Designing a minibinder for a deer UPAR/Ly6 domain protein

How can a small protein cover a sheet surface on which oily side chains sit beside charged groups, hydroxyls and exposed backbone? This site, on a UPAR/Ly6 domain-containing protein from the deer family (Cervidae), poses that problem.

The target sequence, which may be one domain of the protein: MILLPIVLMTLECFQCYRVNASGVCESRGGTCQTKENQQCFLRKIYEGGKLSYGHQGCSQLCIPMKLFNLNITVEYKCCQDSPLCNKF

The starting design, a 90-residue minibinder: DEEEEEEEEEFKEIIEVLKEFAREIKKDGKDPKKFLKHLAEALADLLEHGEKGSIKIEVEVGDKIFEAEVSTAKEFRKVVKKILEELEKQ

At the start, the binder's second helix lies across the target's strands, and its first strand pairs with the backbone of target P64, K66 and F68. All structures and binding outcomes here are computed, not measured. Each round makes its substitutions in the best design so far. Residues belong to the binder unless identified as the target's.

1. Could you tell me whether F11V, L46Q and K52Q tend to improve or spoil binding? They are predicted to spoil it badly, so the starting design stays. There, L46 on the second helix nestles against target N69, I72 and V74, while F11 touches target N69 and the K52 backbone hydrogen-bonds to it. The variant has no reliable placement on the target. Putting polar glutamine on an oily patch is a plausible cause, but the round does not isolate it.

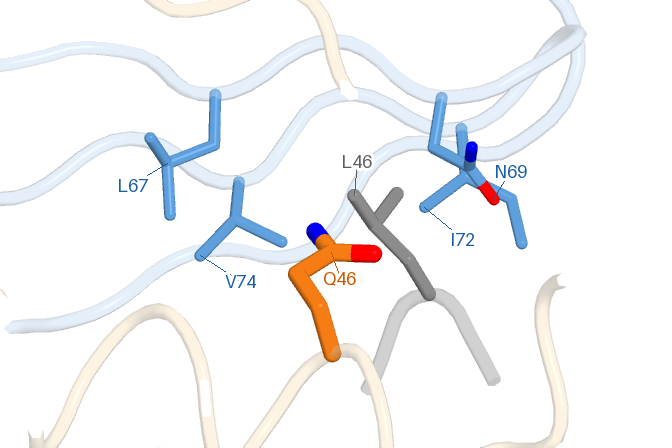
L46Q is shown with the old side chain gray, the new one orange, and target L67, N69, I72 and V74 blue. Throughout, dashed lines are the polar contacts of just the one model drawn; a bond that most other predictions lack is treated as absent in the text.

2. If E41K, V59A and L87K were the only differences, would binding remain the same? No, predicted binding decreases, and they are dropped. E41 forms a salt bridge with target R43, while V59 and L87 rest on target M65 and I63, respectively. The new contacts cannot be modelled with confidence. Lysine at 41 may repel the arginine, and lysine at 87 may bring an unwelcome charge to a nonpolar contact.

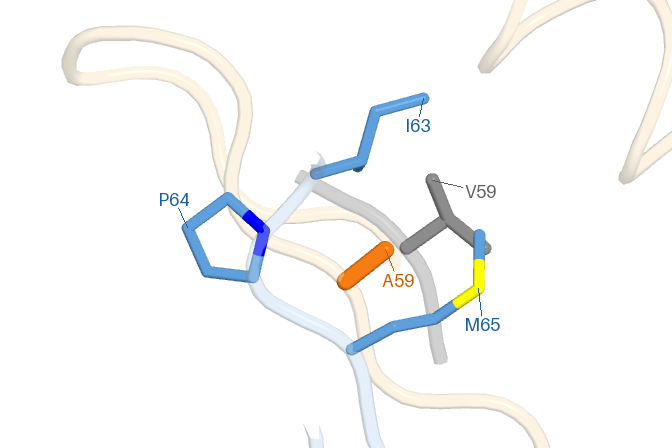
V59A is shown with target I63, P64 and M65.

3. Would the variant with D45F and E58D bind better or worse than the best design so far? Worse, by prediction, so it is set aside. D45 pairs its charge with target R43, hydrogen-bonds to target Y53 and touches target I45. E58 joins the strand pairing at target K66 and lies against target F68. The variant's position is uncertain, but phenylalanine cannot supply those polar bonds, and the shorter aspartate may reach the target's ring less well.

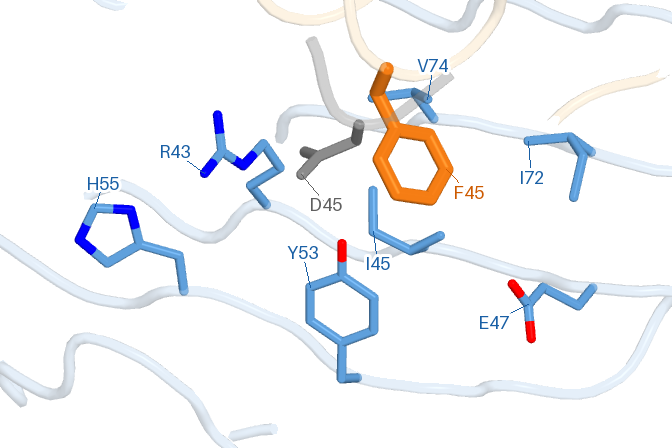
D45F is shown with target R43, I45, Y53 and H55.

4. What do H38L and D45G do to the strength of the complex? They weaken it greatly in the prediction and are discarded. H38, on the second helix, hydrogen-bonds to target S59, Y76 and the Q60 backbone. Leucine's side chain can make no such bonds, and glycine removes the carboxylate facing target R43. No dependable complex emerges, possibly because both polar anchors go at once.

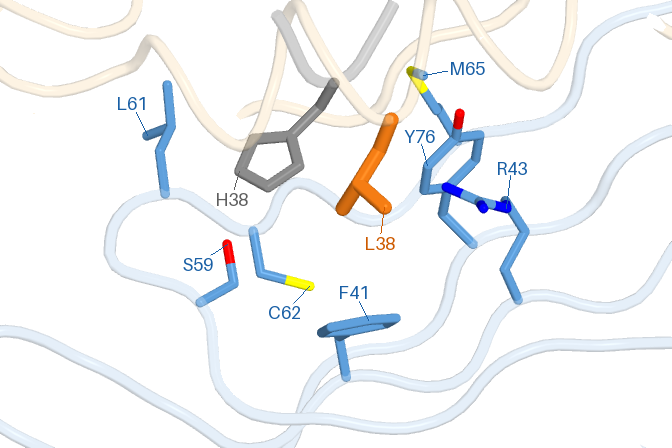
H38L is shown with target F41, S59, L61 and Y76.

5. Plainly, do D31M, L43E and K56V help or harm binding? They harm predicted binding severely, and none is kept. D31 only grazes target L61, L43 rests on target L67, and K56 meets target F68 through both backbone bonding and packing. Without a trustworthy model of the variant, one suspect is the cost of placing glutamate's charge against a leucine.

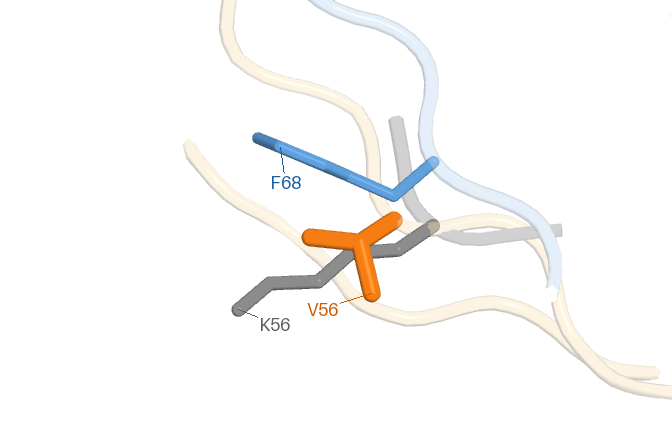
K56V is shown with target F68.

6. Do the loop substitutions E51S and K52T tend to improve or spoil binding? They seem to do neither in the prediction, so the starting design stays. Where E51 hardly reaches the target, S51 touches and hydrogen-bonds to target N69. T52 keeps the backbone bond to that residue, which needs no particular side chain. I55 gains contact with target L67 while F11 leaves target N69, so gains and losses may cancel.

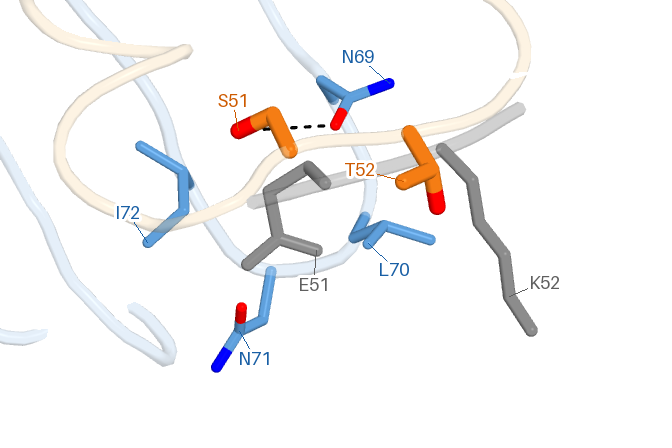
E51S and K52T are shown with target N69, L70, N71 and I72.

7. With only L46Y and G53S changed, would binding stay the same? No, it is predicted to fall, and both are dropped. Tyrosine may be too bulky for leucine's place against target N69, I72 and V74. G53 merely brushes target N69, though serine could restrict the loop's shape. The variant cannot be placed reliably enough to tell.

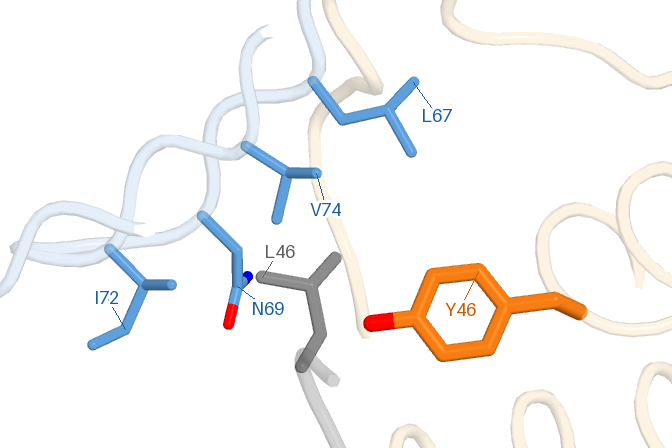
L46Y, laid onto the earlier design's pose, is shown with target L67, N69, I72 and V74.

8. Would the variant with K34E and A42G bind better or worse? Far better, by prediction, and it becomes the best design so far. Both sit on the second helix. Position 34 trades a hydrogen bond to target Q60 for one to target S59 and still touches target L61. A42 rests on target L67, whereas G42 only skims target R43, L67 and V74. Elsewhere, D31 settles against target L61, the backbone bond to target N69 passes from K52 to E51, F11 leaves that residue, and H38 loses its bond to the target Q60 backbone. Glutamate may suit the serine hydroxyl, and glycine may let the helix sit closer, but neither is tested alone.

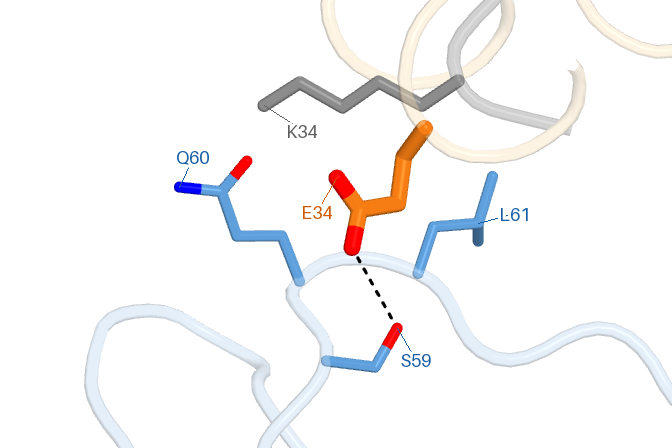
K34E is shown with target S59, Q60 and L61.

9. What do V59A and E60A do to the strength of the complex? They are predicted to strengthen it, and both are carried forward. On the first strand, A59 still touches target M65 and A60 keeps the backbone bond to target P64, so the contacts do not explain the gain. V59A also appears in the losing set of round 2, a reminder that a set's result need not apply to each member.

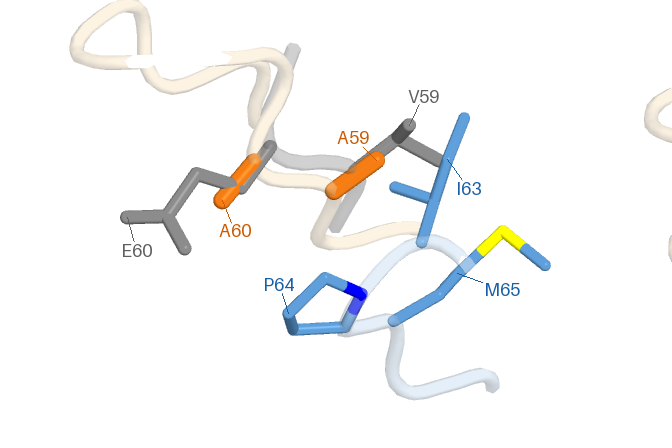
V59A and E60A are shown with target I63, P64 and M65.

10. Put simply, do K30N and L39S help or harm? They do great harm to predicted binding and are rejected. K30 scarcely meets target Q60, but L39 lies against target M65 and L67. The variant finds no convincing pose. Small, polar serine probably covers those oily side chains poorly, although K30N may contribute.

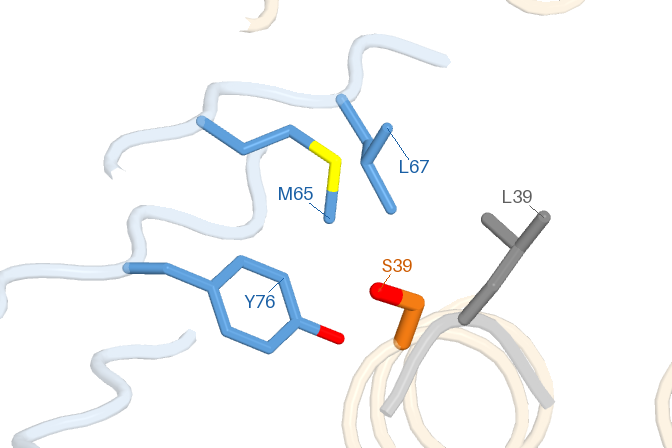
L39S is shown with target M65, L67 and Y76.

11. Could you say whether E58K, A60S and L87F tend to improve or spoil binding? They tend to spoil it in the prediction and are left behind. The backbone bonds to target K66 and P64 survive, as does packing on target F68. However, L87 on the third helix touches target L61, and F87 has no lasting contact. D45 also loses target H55 and H49 its bond to target E47, while I55 gains target N69. The lost contacts may matter, as may a new positive charge near target K66.

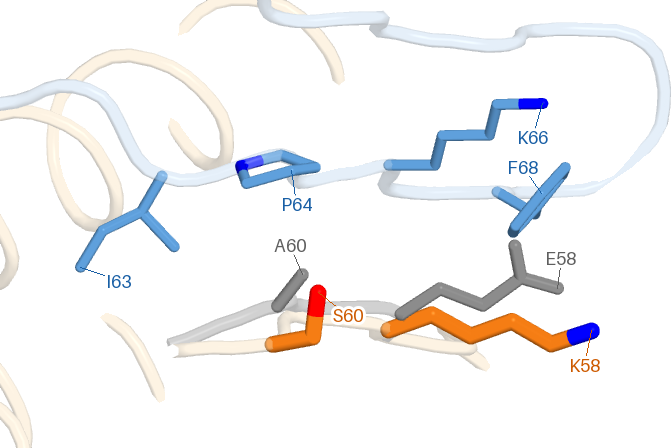
E58K and A60S are shown with target I63, P64, K66 and F68.

12. If L46E and V61L were the only differences, would binding remain the same? No, predicted binding drops steeply, and neither is kept. L46 now contacts target L67, F68, N69, I72 and V74, while V61 just grazes target I63. No reliable complex is obtained. Burying a charge in that largely oily patch is likely costly, and the earlier glutamine and tyrosine variants also fit a preference for leucine.

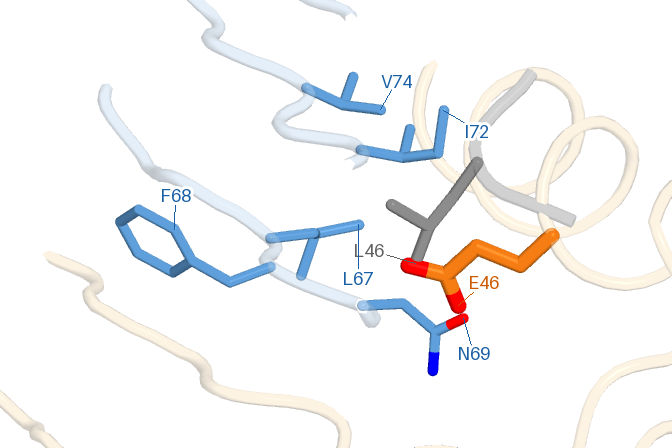
L46E is shown with target L67, F68, N69, I72 and V74.

13. Would the variant with K30G, E58Y and L87W bind better or worse? Far worse, as computed, so it is discarded. Beforehand, K30 is marginal at target Q60, E58 meets target K66 and F68, and L87 touches target L61. Afterward, the arrangement is too uncertain to read. Glycine could loosen the helix, or the large rings could fit poorly.

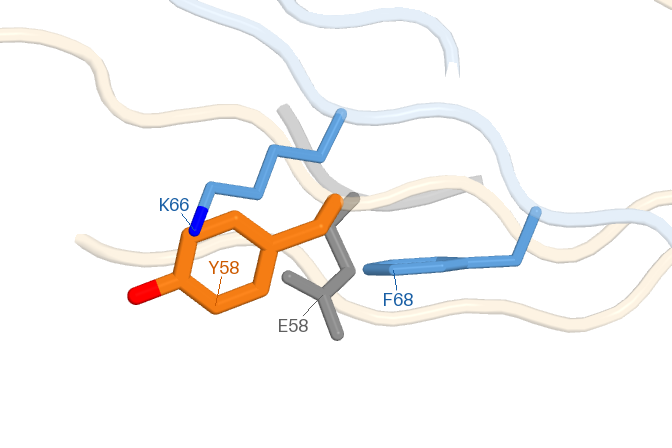
E58Y is shown with target K66 and F68.

14. What do E34Q, L43V and G50A do to the strength of the complex? They weaken it in the model and are not retained. Q34 keeps contact with target Q60 but loses target L61 and the hydrogen bond to target S59. The shorter V43 almost withdraws from target L67. A50 and K52 gain contact with target N69, but H38 loses a bond to the target L61 backbone, and D45 and L46 lose packing on target H55 and F68, respectively. This fits a preference for glutamate at 34 without proving it.

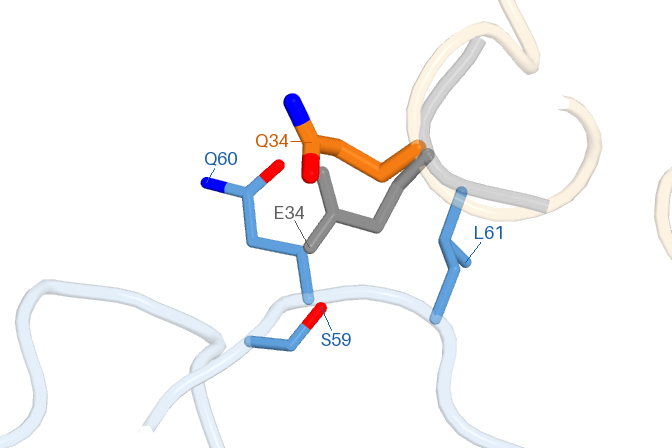
E34Q is shown with target S59, Q60 and L61.

15. In plain terms, do F11I, D31K and L87I help or harm? They help predicted binding, giving a new best design so far. I87 reaches target I63 as well as the target L61 that leucine touches. K31 keeps contact with target L61, and position 11 has no steady contact before or after. L47 and the K52 backbone engage target N69, while L43 leaves target L67 and H49 leaves target Y53. Isoleucine's fit may contribute, but the credit cannot be divided.

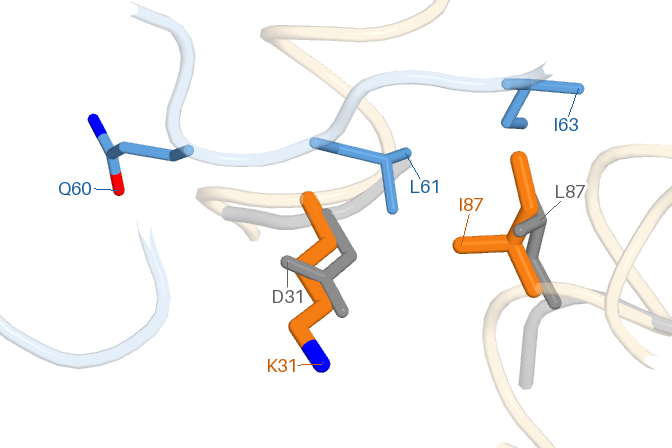
L87I and D31K are shown with target Q60, L61 and I63.

16. May I ask whether I55V and I57V tend to improve or spoil binding? They are predicted to spoil it, so both isoleucines stay. Position 55 still skims target F68 and N69, and position 57 still rests on target L67. H49 gains target I72 as L47 loses target N69. These shifts explain little, though the smaller side chains may support the strand less well.

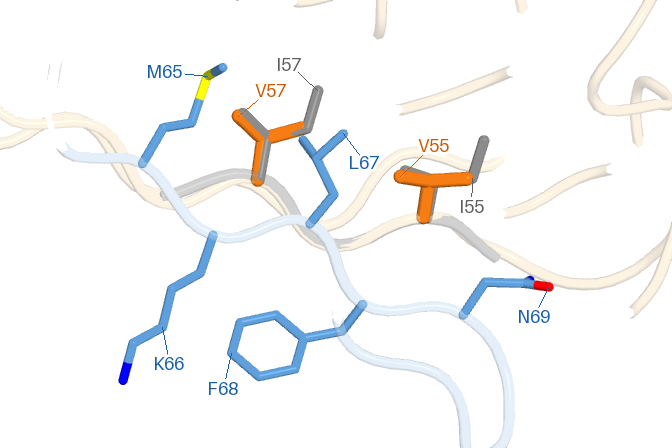
I57V and I55V are shown with target M65, K66, L67, F68 and N69.

17. With L39Q and E41Q as the only changes, would binding remain the same? No, it is predicted to fall sharply, and both are dropped. L39 covers target L67, and E41 pairs with target R43. The variant lacks a credible pose, but glutamine would make the first contact polar and remove the charge from the second, and either could hurt.

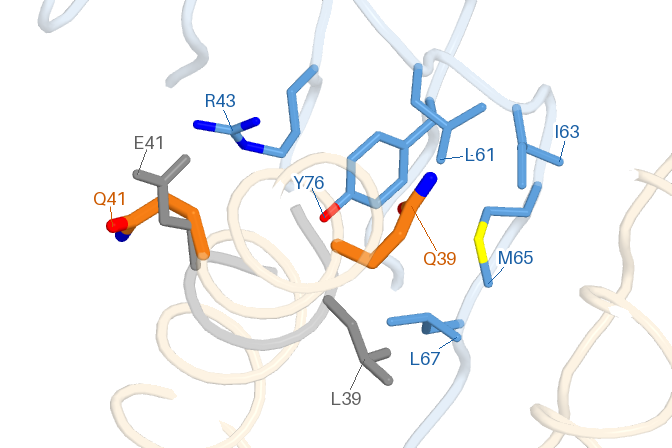
L39Q and E41Q are shown with target R43, M65, L67 and Y76.

The best design overall comes from round 15 and carries F11I, D31K, K34E, A42G, V59A, E60A and L87I. Its interface is modelled with confidence, and its predicted binding is far better than the starting design's.

Its sequence: DEEEEEEEEEIKEIIEVLKEFAREIKKDGKKPKEFLKHLAEGLADLLEHGEKGSIKIEAAVGDKIFEAEVSTAKEFRKVVKKILEEIEKQ

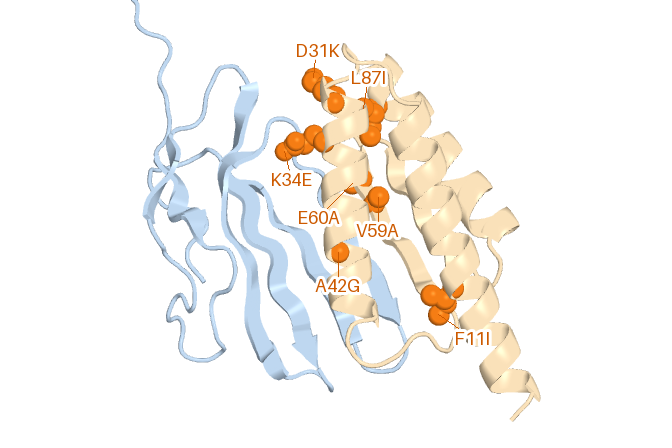
The final complex is shown with the target pale blue, the binder pale orange, and side chains that differ from the start as orange spheres.

What does this target want from a binder? Since substitutions always come in groups here, preferences at single positions are inferences. The predictions favor nonpolar side chains over its oily surface: L39 and I57 on target L67, L46 among target L67, I72 and V74, and I87 on target L61 and I63. F35, never varied, covers target I63 and M65.

At the polar part, they favor acidic E41 and D45 facing target R43, with E34 and H38 hydrogen-bonding to target S59. Small residues suit positions 42, 59 and 60, with the G42 backbone bonding to target Y76. The backbone at 56, 58 and 60 pairs with target F68, K66 and P64, while loop positions 51 and 52 tolerate small polar replacements.

The predictions disfavor variants with polar or charged residues at 39 or 46, a charge at 43, lysine or large rings at 87, or shortened side chains at 55 and 57. They also disfavor those that give up H38 or the acidic side chains at 34, 41 and 45, or replace E58.